The target is a DUF5655 domain-containing protein from Actinomycetes.

Target sequence: MSDAREWTVEDHLTGAAPEHVALCRRVEELLLGMGDVHRSVSRTTITFVGTRRGFAGARPTSRGVRGYLDLTRTLPDDPRVTNVSPYTARLFVHQYLLRDETDLDDTFVGWLREAHAVGQGAHLRRPADPGARP

Starting nanobody, numbered sequentially along its chain: QLQLQESGPGLVKPSETLSLTCTVSGGSIIDEYAFWSWIRQPPGKGLEWIGHIHYNGKANYNPSLKNRVTISVDTSKNQFSLKLSSVTAADTAVYYCARVDVGFQDIDSRGQGTLVTVSS

Co-folded model of the target and the binder:
């Protein structure tokens, strides 16, 4: 039994299919490679955190890689997007499922980059947002 | 160890308003990553999502209940509440409050539930 003080990324990966673990690690590598990103791991979430806020999550499941993206817009219909919820004045949380590596295409990577911009605080720089900083 | 506790009348007359409060302890309702949620289970049926609120005041509701439901939050009391108007016998259920993670939207803490019966 590992140290029971905190959850780790490995705790979330235990029991998942090897191909979905590998796909999840590819999402993680992409997000961490976007710059100024770290992981925040809790009992219920693995969150990728930018300089200003958490912006995305990913975990492997029996059906693929499930996760979420915080975006400033709603995405068009796409089978990879399983739910969209507004939760702040400017943010919409999107849940996603990637079934295999073909789902991790340039379009999806673009969505990861949009979410990363939210993590860096891009949603705060609009003129009508008095707290925004460049 | 976040704890949530439902409170309110267990019996409501038809056409009146069902009113419940959830008290959060062991943690703060001021939580950027939480949807403070109301869920119910009618007898012999599955769980039905009623709605949720973020501590900033933004609420979202089940479309089938939207015209009758209001969820509100009182950060000073560490509480959030449910009002469901114009109740009928179909609204008889066990009502739960819950913390739902905004990202994955899994329930990560839930109250014990309180039975509310709509009856003359």
């Amino acid at each position: 039994m590992s140290d029971a003080r905190e959850w780790t990324v490995e705790d979330h990966l235990t029991g998942a299919a090897p191909e979905h673990v590998a796909l999840c690690r590819r999402v993680e590598e992409l997000l961490l490679g976007m710059g100024d990103v770290h992981r925040s791991v809790s009992r219920t979430t693995i969150t990728f955190v930018g300089t200003r806020r958490g912006f995305a999550g990913a975990r492997p499941t029996s059906r693929g890689v499930r996760g979420y993206l915080d975006l400033t817009r709603t995405l068009p219909d796409d089978p990879r997007v399983t739910n969209v919820s507004p939760y702040t004045a400017r943010l919409f949380v999107h849940q996603y499922l990637l079934r295999d590596e073909t789902d991790l295409d340039d379009t999806f990577v673009g969505w990861l980059r949009e979410a990363h911009a939210v993590g860096q605080g891009a949603h705060l720089r609009r003129p009508a947002d008095p707290g925004a900083r460049p | 160890q976040l704890q949530l506790q439902e409170s309110g009348p267990g019996l409501v007359k038809p056409s009146e308003t069902l009113s419940l409060t959830c008290t959060v302890s062991g943690g703060s309702i001021i939580d950027e990553y939480a949807f403070w949620s109301w869920i119910r289970q009618p007898p012999g049926k599955g769980l039905e999502w009623i709605g949720h609120i973020h501590y900033n005041g933004k609420a979202n509701y089940n479309p089938s209940l939207k015209n009758r439901v209001t969820i509100s939050v009182d950060t000073s009391k560490n509480q959030f509440s449910l009002k469901l108007s114009s109740v009928t016998a179909a609204d008889t259920a066990v009502y739960y409050c819950a913390r739902v993670d905004v990202g994955f939207q899994d329930i990560d803490s839930r109250g014990q539930g309180t039975l509310v019966t709509v009856s003359s």

All structures and outcomes here are computed predictions, not laboratory measurements.

Q: What does Y33E, in the binder's CDR1, do to the starting design?

A: Predicted binding is much weaker. Y33 hydrogen-bonds to the backbone of target G54, and with glutamate there the binder has no reliable placement. A shorter, charged side chain probably cannot stand in for the tyrosine. The start remains the working design.

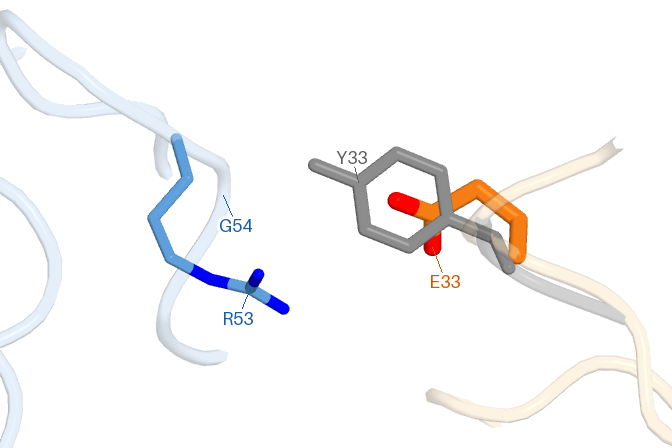
Y33E overlaid on the earlier pose near target R53 and G54, with the old side chain gray, the new one orange and target residues blue. These views use one predicted model apiece and draw its polar contacts as dashes; the discussion ignores those that don't recur across predictions.

Q: How does the binder fare with F35A/H54G, in CDR1 and CDR2?

A: The pair is expected to reduce affinity sharply and is dropped. Binder F35 rests against target Y87, which H54 also grazes. Without the two rings no dependable complex emerges, perhaps because Y87 loses its packing partners, though neither substitution can be blamed individually.

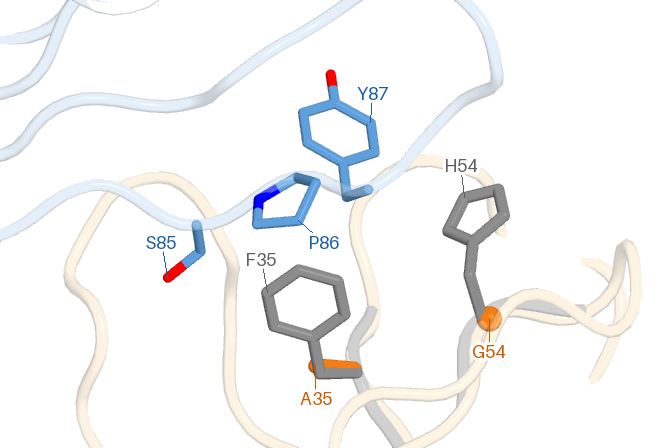
F35A/H54G overlaid on the earlier pose beside target S85, P86 and Y87.

Q: What follows from N56S in CDR2?

A: Predicted binding is much stronger, and this becomes the working design. N56 hydrogen-bonds to the backbone of target Y87, whereas serine only brushes Y87 and T88. Losing a hydrogen bond does not explain the gain; the smaller side chain may simply fit more easily.

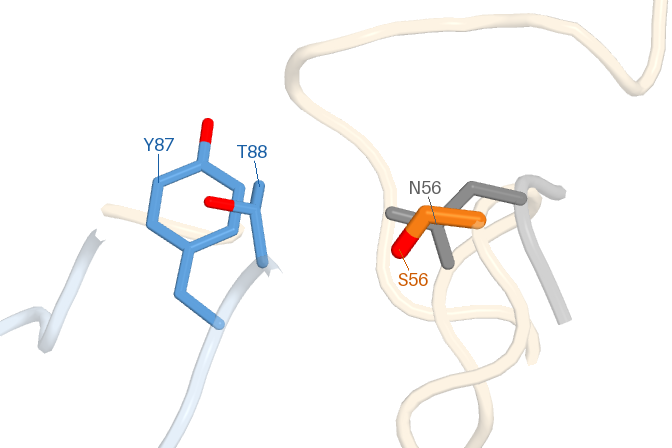
N56S beside target Y87 and T88.

Q: With S56 in place, what is the effect of Y33I?

A: It is expected to reduce affinity greatly, so Y33 stays. The tyrosine both lies against target G54 and bonds to its backbone, while the isoleucine variant cannot be placed with confidence. Together with Y33E, this suggests a need for tyrosine's reach or hydroxyl that hydrophobicity alone cannot meet.

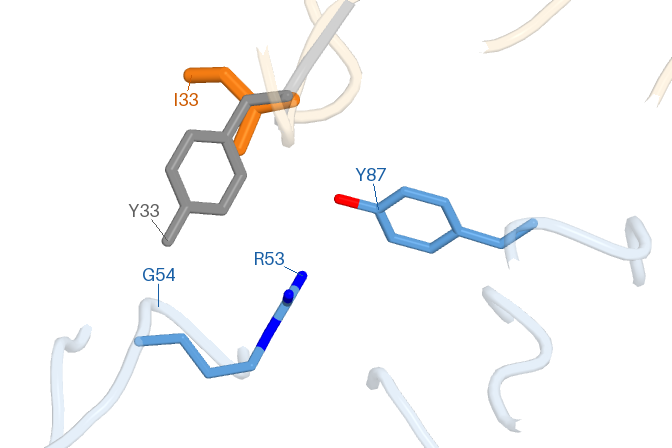
Y33I overlaid on the earlier pose near target R53, G54 and Y87.

Q: What happens with K58I/D106E, in CDR2 and CDR3?

A: Predicted binding is stronger, and both are carried forward. Binder I58 keeps lysine's contacts with target Y87 and T88 and adds P86, a suitable partner for a nonpolar side chain. E106, one carbon longer than aspartate, forms salt bridges with both target R59 and R66, where D106 reaches only R59. Either change, or both, could supply the gain.

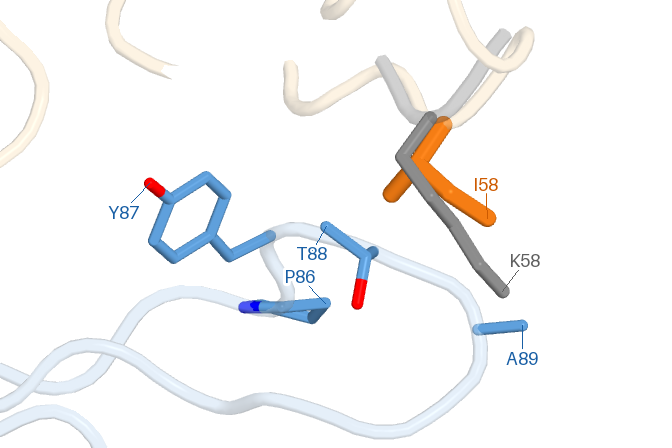
K58I beside target P86, Y87, T88 and A89.

Q: How does I58G compare with this new working design?

A: Predicted binding is weaker, and I58 is retained. Glycine has no side chain to cover target P86, Y87 and T88, and it makes no lasting contact. The isoleucine's packing therefore seems to contribute.

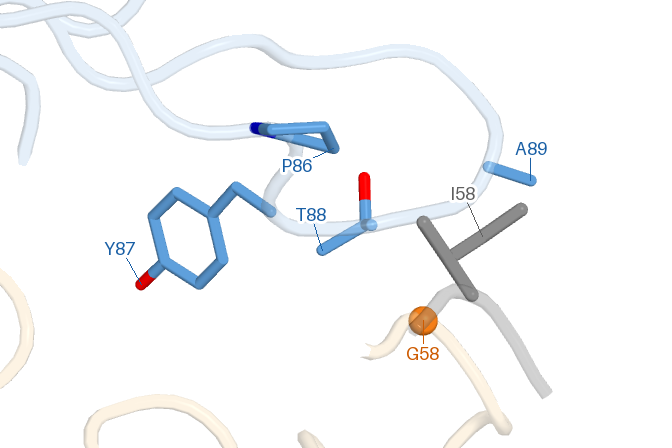
I58G near target P86, Y87, T88 and A89.

Q: What does G103T/E106Q do in CDR3?

A: A large drop in affinity is expected, so neither is kept. Neutral Q106 loses the salt bridges to target R59 and R66. T103 meets target Y68, and the backbone hydrogen bond to target Q95 passes from binder position 103 to V102. Binder F104 also leaves target T45, A58 and Y68 and picks up T44. Lost charge and a displaced loop are both plausible causes that this round cannot separate.

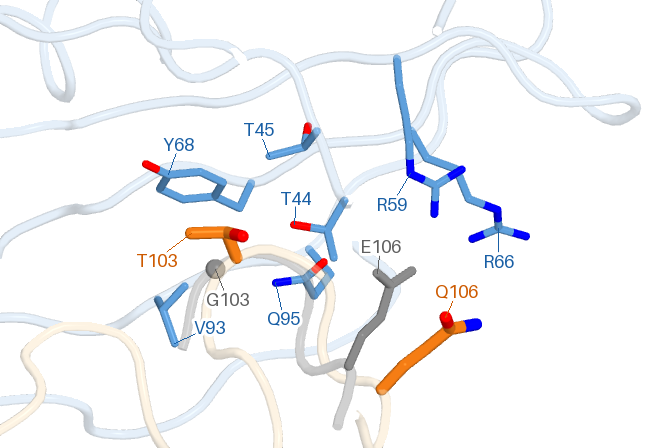
G103T/E106Q with target R59, R66, Y68 and Q95.

Q: Does A59P, in the binder's CDR2, make a difference?

A: It is expected to enhance affinity and joins the working design. Neither alanine nor proline makes steady contact with the target, and binder N60 loses its hydrogen bond to the backbone of target P86. The contacts leave the gain unexplained, although proline may hold the local backbone in a useful shape.

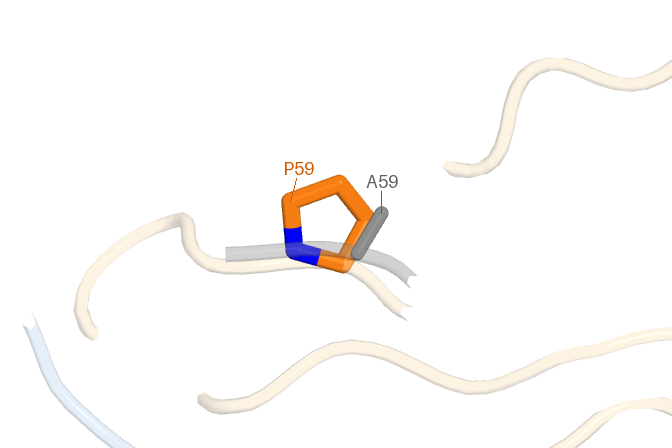
A59P, with no target residue close enough to draw.

Q: What comes of replacing two CDR2 histidines, H52I/H54I?

A: Predicted binding is far weaker, and both histidines stay. Binder H54 sits against target Y87, while H52 just reaches target P86. The variant has no trustworthy pose. Branched isoleucines may fit poorly where flat, polar rings sit, but the share of each is unknown.

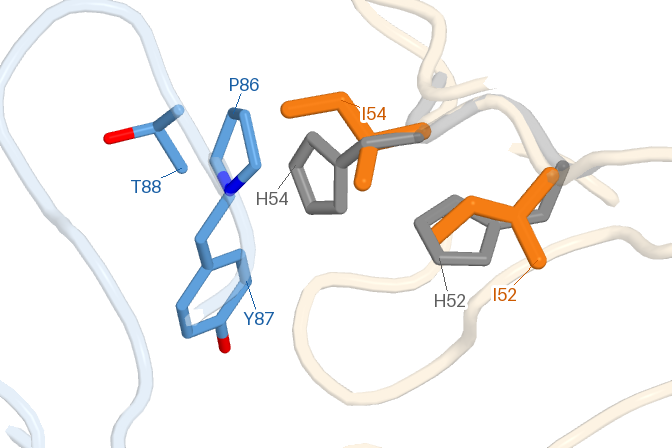
H52I/H54I overlaid on the earlier pose near target P86, Y87 and T88.

Q: What about A34Y in CDR1?

A: Predicted binding is essentially unchanged, and the working design keeps A34. Neither residue engages the target consistently, which may be why the extra bulk is tolerated. Binder F104 gains a backbone hydrogen bond to target Q95 without evident benefit.

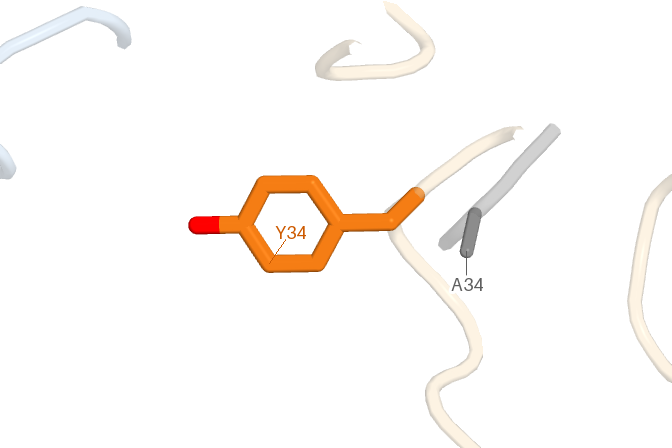
A34Y, with no target residue near enough to show.

Q: How does the design respond to E32K/Y33S in CDR1?

A: Expected affinity falls steeply, and the pair is discarded. Binder K32 keeps the backbone hydrogen bond to target Y87 but loses glutamate's packing and salt bridge with target R53, whose positive charge could repel lysine. S33 loses the bond to target G54. Either loss could account for the result.

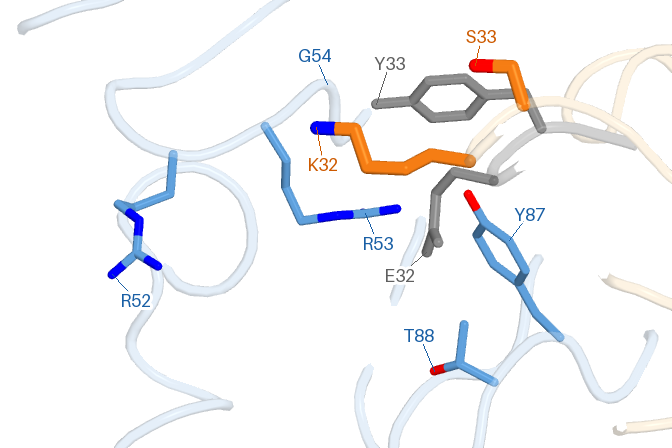
E32K/Y33S near target R53, G54 and Y87.

Q: What is the outcome of Y33S/G103R, spanning CDR1 and CDR3?

A: Predicted binding is much weaker, so neither is adopted. Serine again fails to reach target G54. R103 keeps the backbone bond to target Q95 and leans on target Y68, while binder F104 loses target A58. The result fits a preference for tyrosine at 33, but bulk at 103 may also cost something.

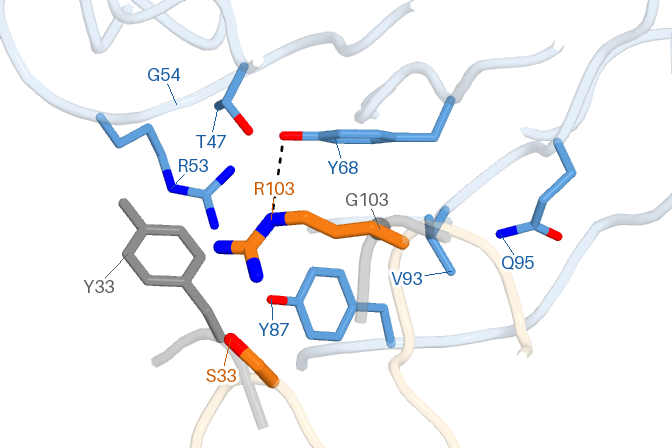
Y33S/G103R with target G54, Y68 and Q95.

Q: What does the larger side chain of V102F do in CDR3?

A: It is expected to reduce affinity substantially, and V102 remains. Phenylalanine keeps valine's contacts with target Y87 and V93 and adds Y68 and D70. However, binder E32 loses its backbone bond to target Y87, and F104 loses target A58. The ring may gain its contacts by nudging other parts of the binder out of place.

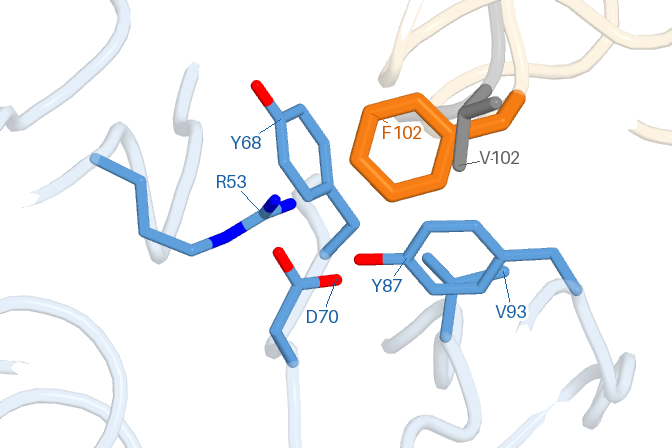
V102F among target Y68, D70, Y87 and V93.

Q: How does F35V/E106P, in CDR1 and CDR3, turn out?

A: Predicted binding is far weaker, leaving the working design as it is. Binder F35 covers target Y87 and V93, and E106 pairs with target R59 and R66, but the variant yields no reliable complex. Valine removes a ring, and proline removes a charge while restricting the backbone; any of these could matter.

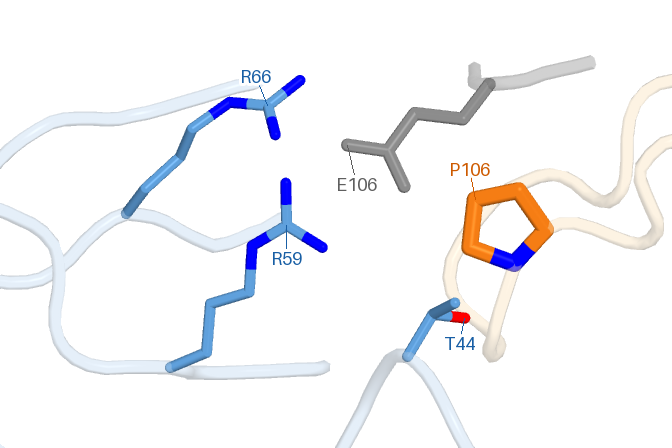
E106P overlaid on the earlier pose near target T44, R59 and R66.

Q: What changes with Q105M in CDR3?

A: Predicted binding is weaker, so Q105 is kept. Methionine still lies against target Q95 but lacks glutamine's hydrogen bond to target S85. New contacts, from binder F35 to S85 and from the V102 backbone to Q95, apparently do not make up for the amide.

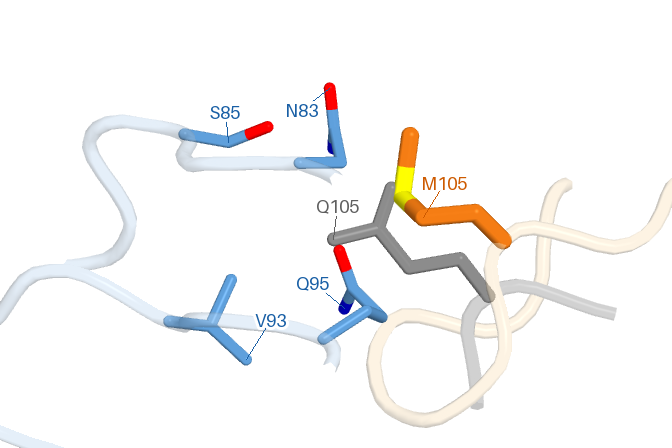
Q105M beside target S85 and Q95.

Q: What is the effect of I58L, an exchange of isomers in CDR2?

A: It is expected to reduce affinity, and isoleucine stays. In the current design I58 spans target P86, Y87, T88 and A89. Leucine misses A89, and binder N60 loses its packing against P86. Shape seems to count here as well as hydrophobicity.

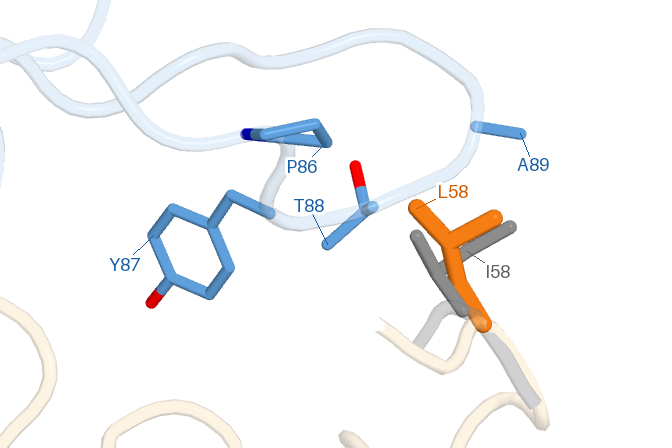
I58L against target P86, Y87, T88 and A89.

Q: What does S56D do in CDR2?

A: Predicted binding is much weaker, and serine is retained. The light contact shifts from target Y87 and T88 to T88 and A89, while binder I58 loses target P86 and F104 loses target A58. Since asparagine and aspartate both fare far worse than serine, size is a plausible shared cause, with charge a possible further cost.

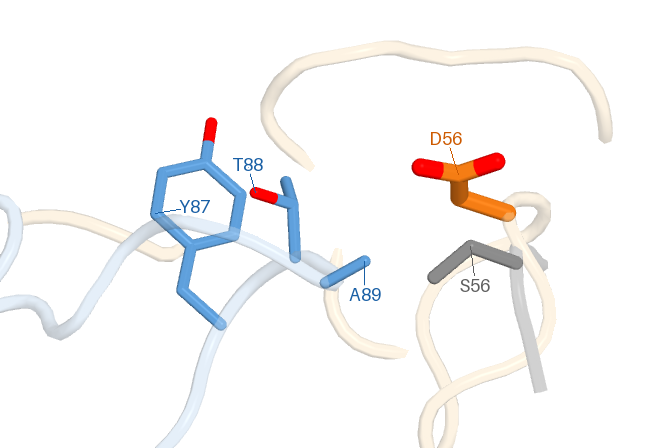
S56D near target Y87, T88 and A89.

Q: How does F104K in CDR3 affect the design?

A: It is expected to reduce affinity greatly and is not kept. F104 nestles among target T45, A58, R59, R66, G67 and Y68, whereas lysine touches only T44. The binder shifts, breaking the links from G103 to target Q95, Q105 to target S85 and E106 to target R59. The ring probably anchors the loop at a site where two arginines disfavor another positive charge.

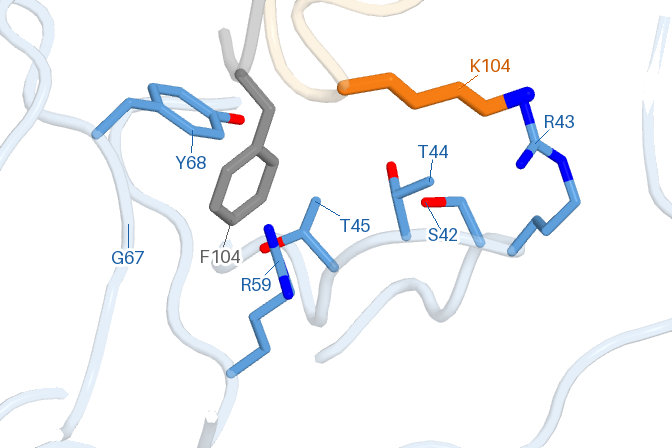
F104K with target T44, T45, R59, G67 and Y68.

The best design of the series carries N56S/K58I/A59P/D106E, and its predicted binding is much stronger than the start's, with a confidently modelled interface.

Final sequence: QLQLQESGPGLVKPSETLSLTCTVSGGSIIDEYAFWSWIRQPPGKGLEWIGHIHYSGIPNYNPSLKNRVTISVDTSKNQFSLKLSSVTAADTAVYYCARVDVGFQEIDSRGQGTLVTVSS

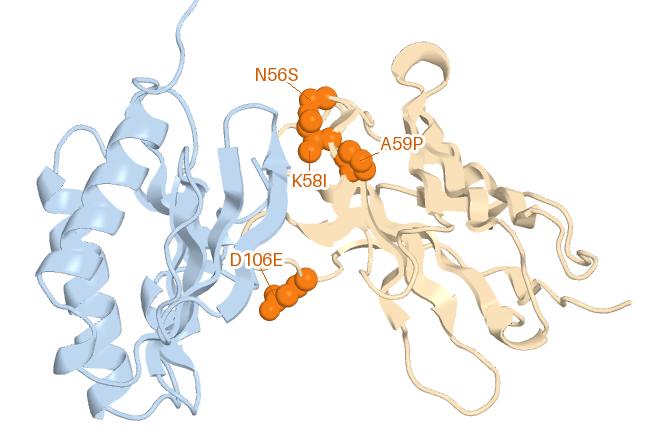
The final complex, with the target pale blue, the binder pale orange and the side chains that differ from the start as orange spheres.

The predictions favor a binder that holds two patches of the target's strands. At one, CDR3 sets aromatic F104 among target T45, A58, G67 and Y68, with acidic E106 reaching target R59 and R66. At the other, binder F35, H54, I58 and V102 surround target Y87, with isoleucine preferred at 58 and compact valine at 102. Polar contacts complete the interface: E32 with target R53, Y33 with target G54, the G103 backbone with target Q95, and Q105 with target S85. In CDR2, a small serine at 56 and a proline at 59 are favored despite little or no direct contact.

In the binder, the predictions argue against replacing Y33, enlarging 56 or 102, putting lysine at 104 or removing the amide at 105. On the less certain evidence of paired substitutions, they also discourage removing the acids at 32 and 106, replacing the rings at 35, 52 and 54, or adding a side chain at 103.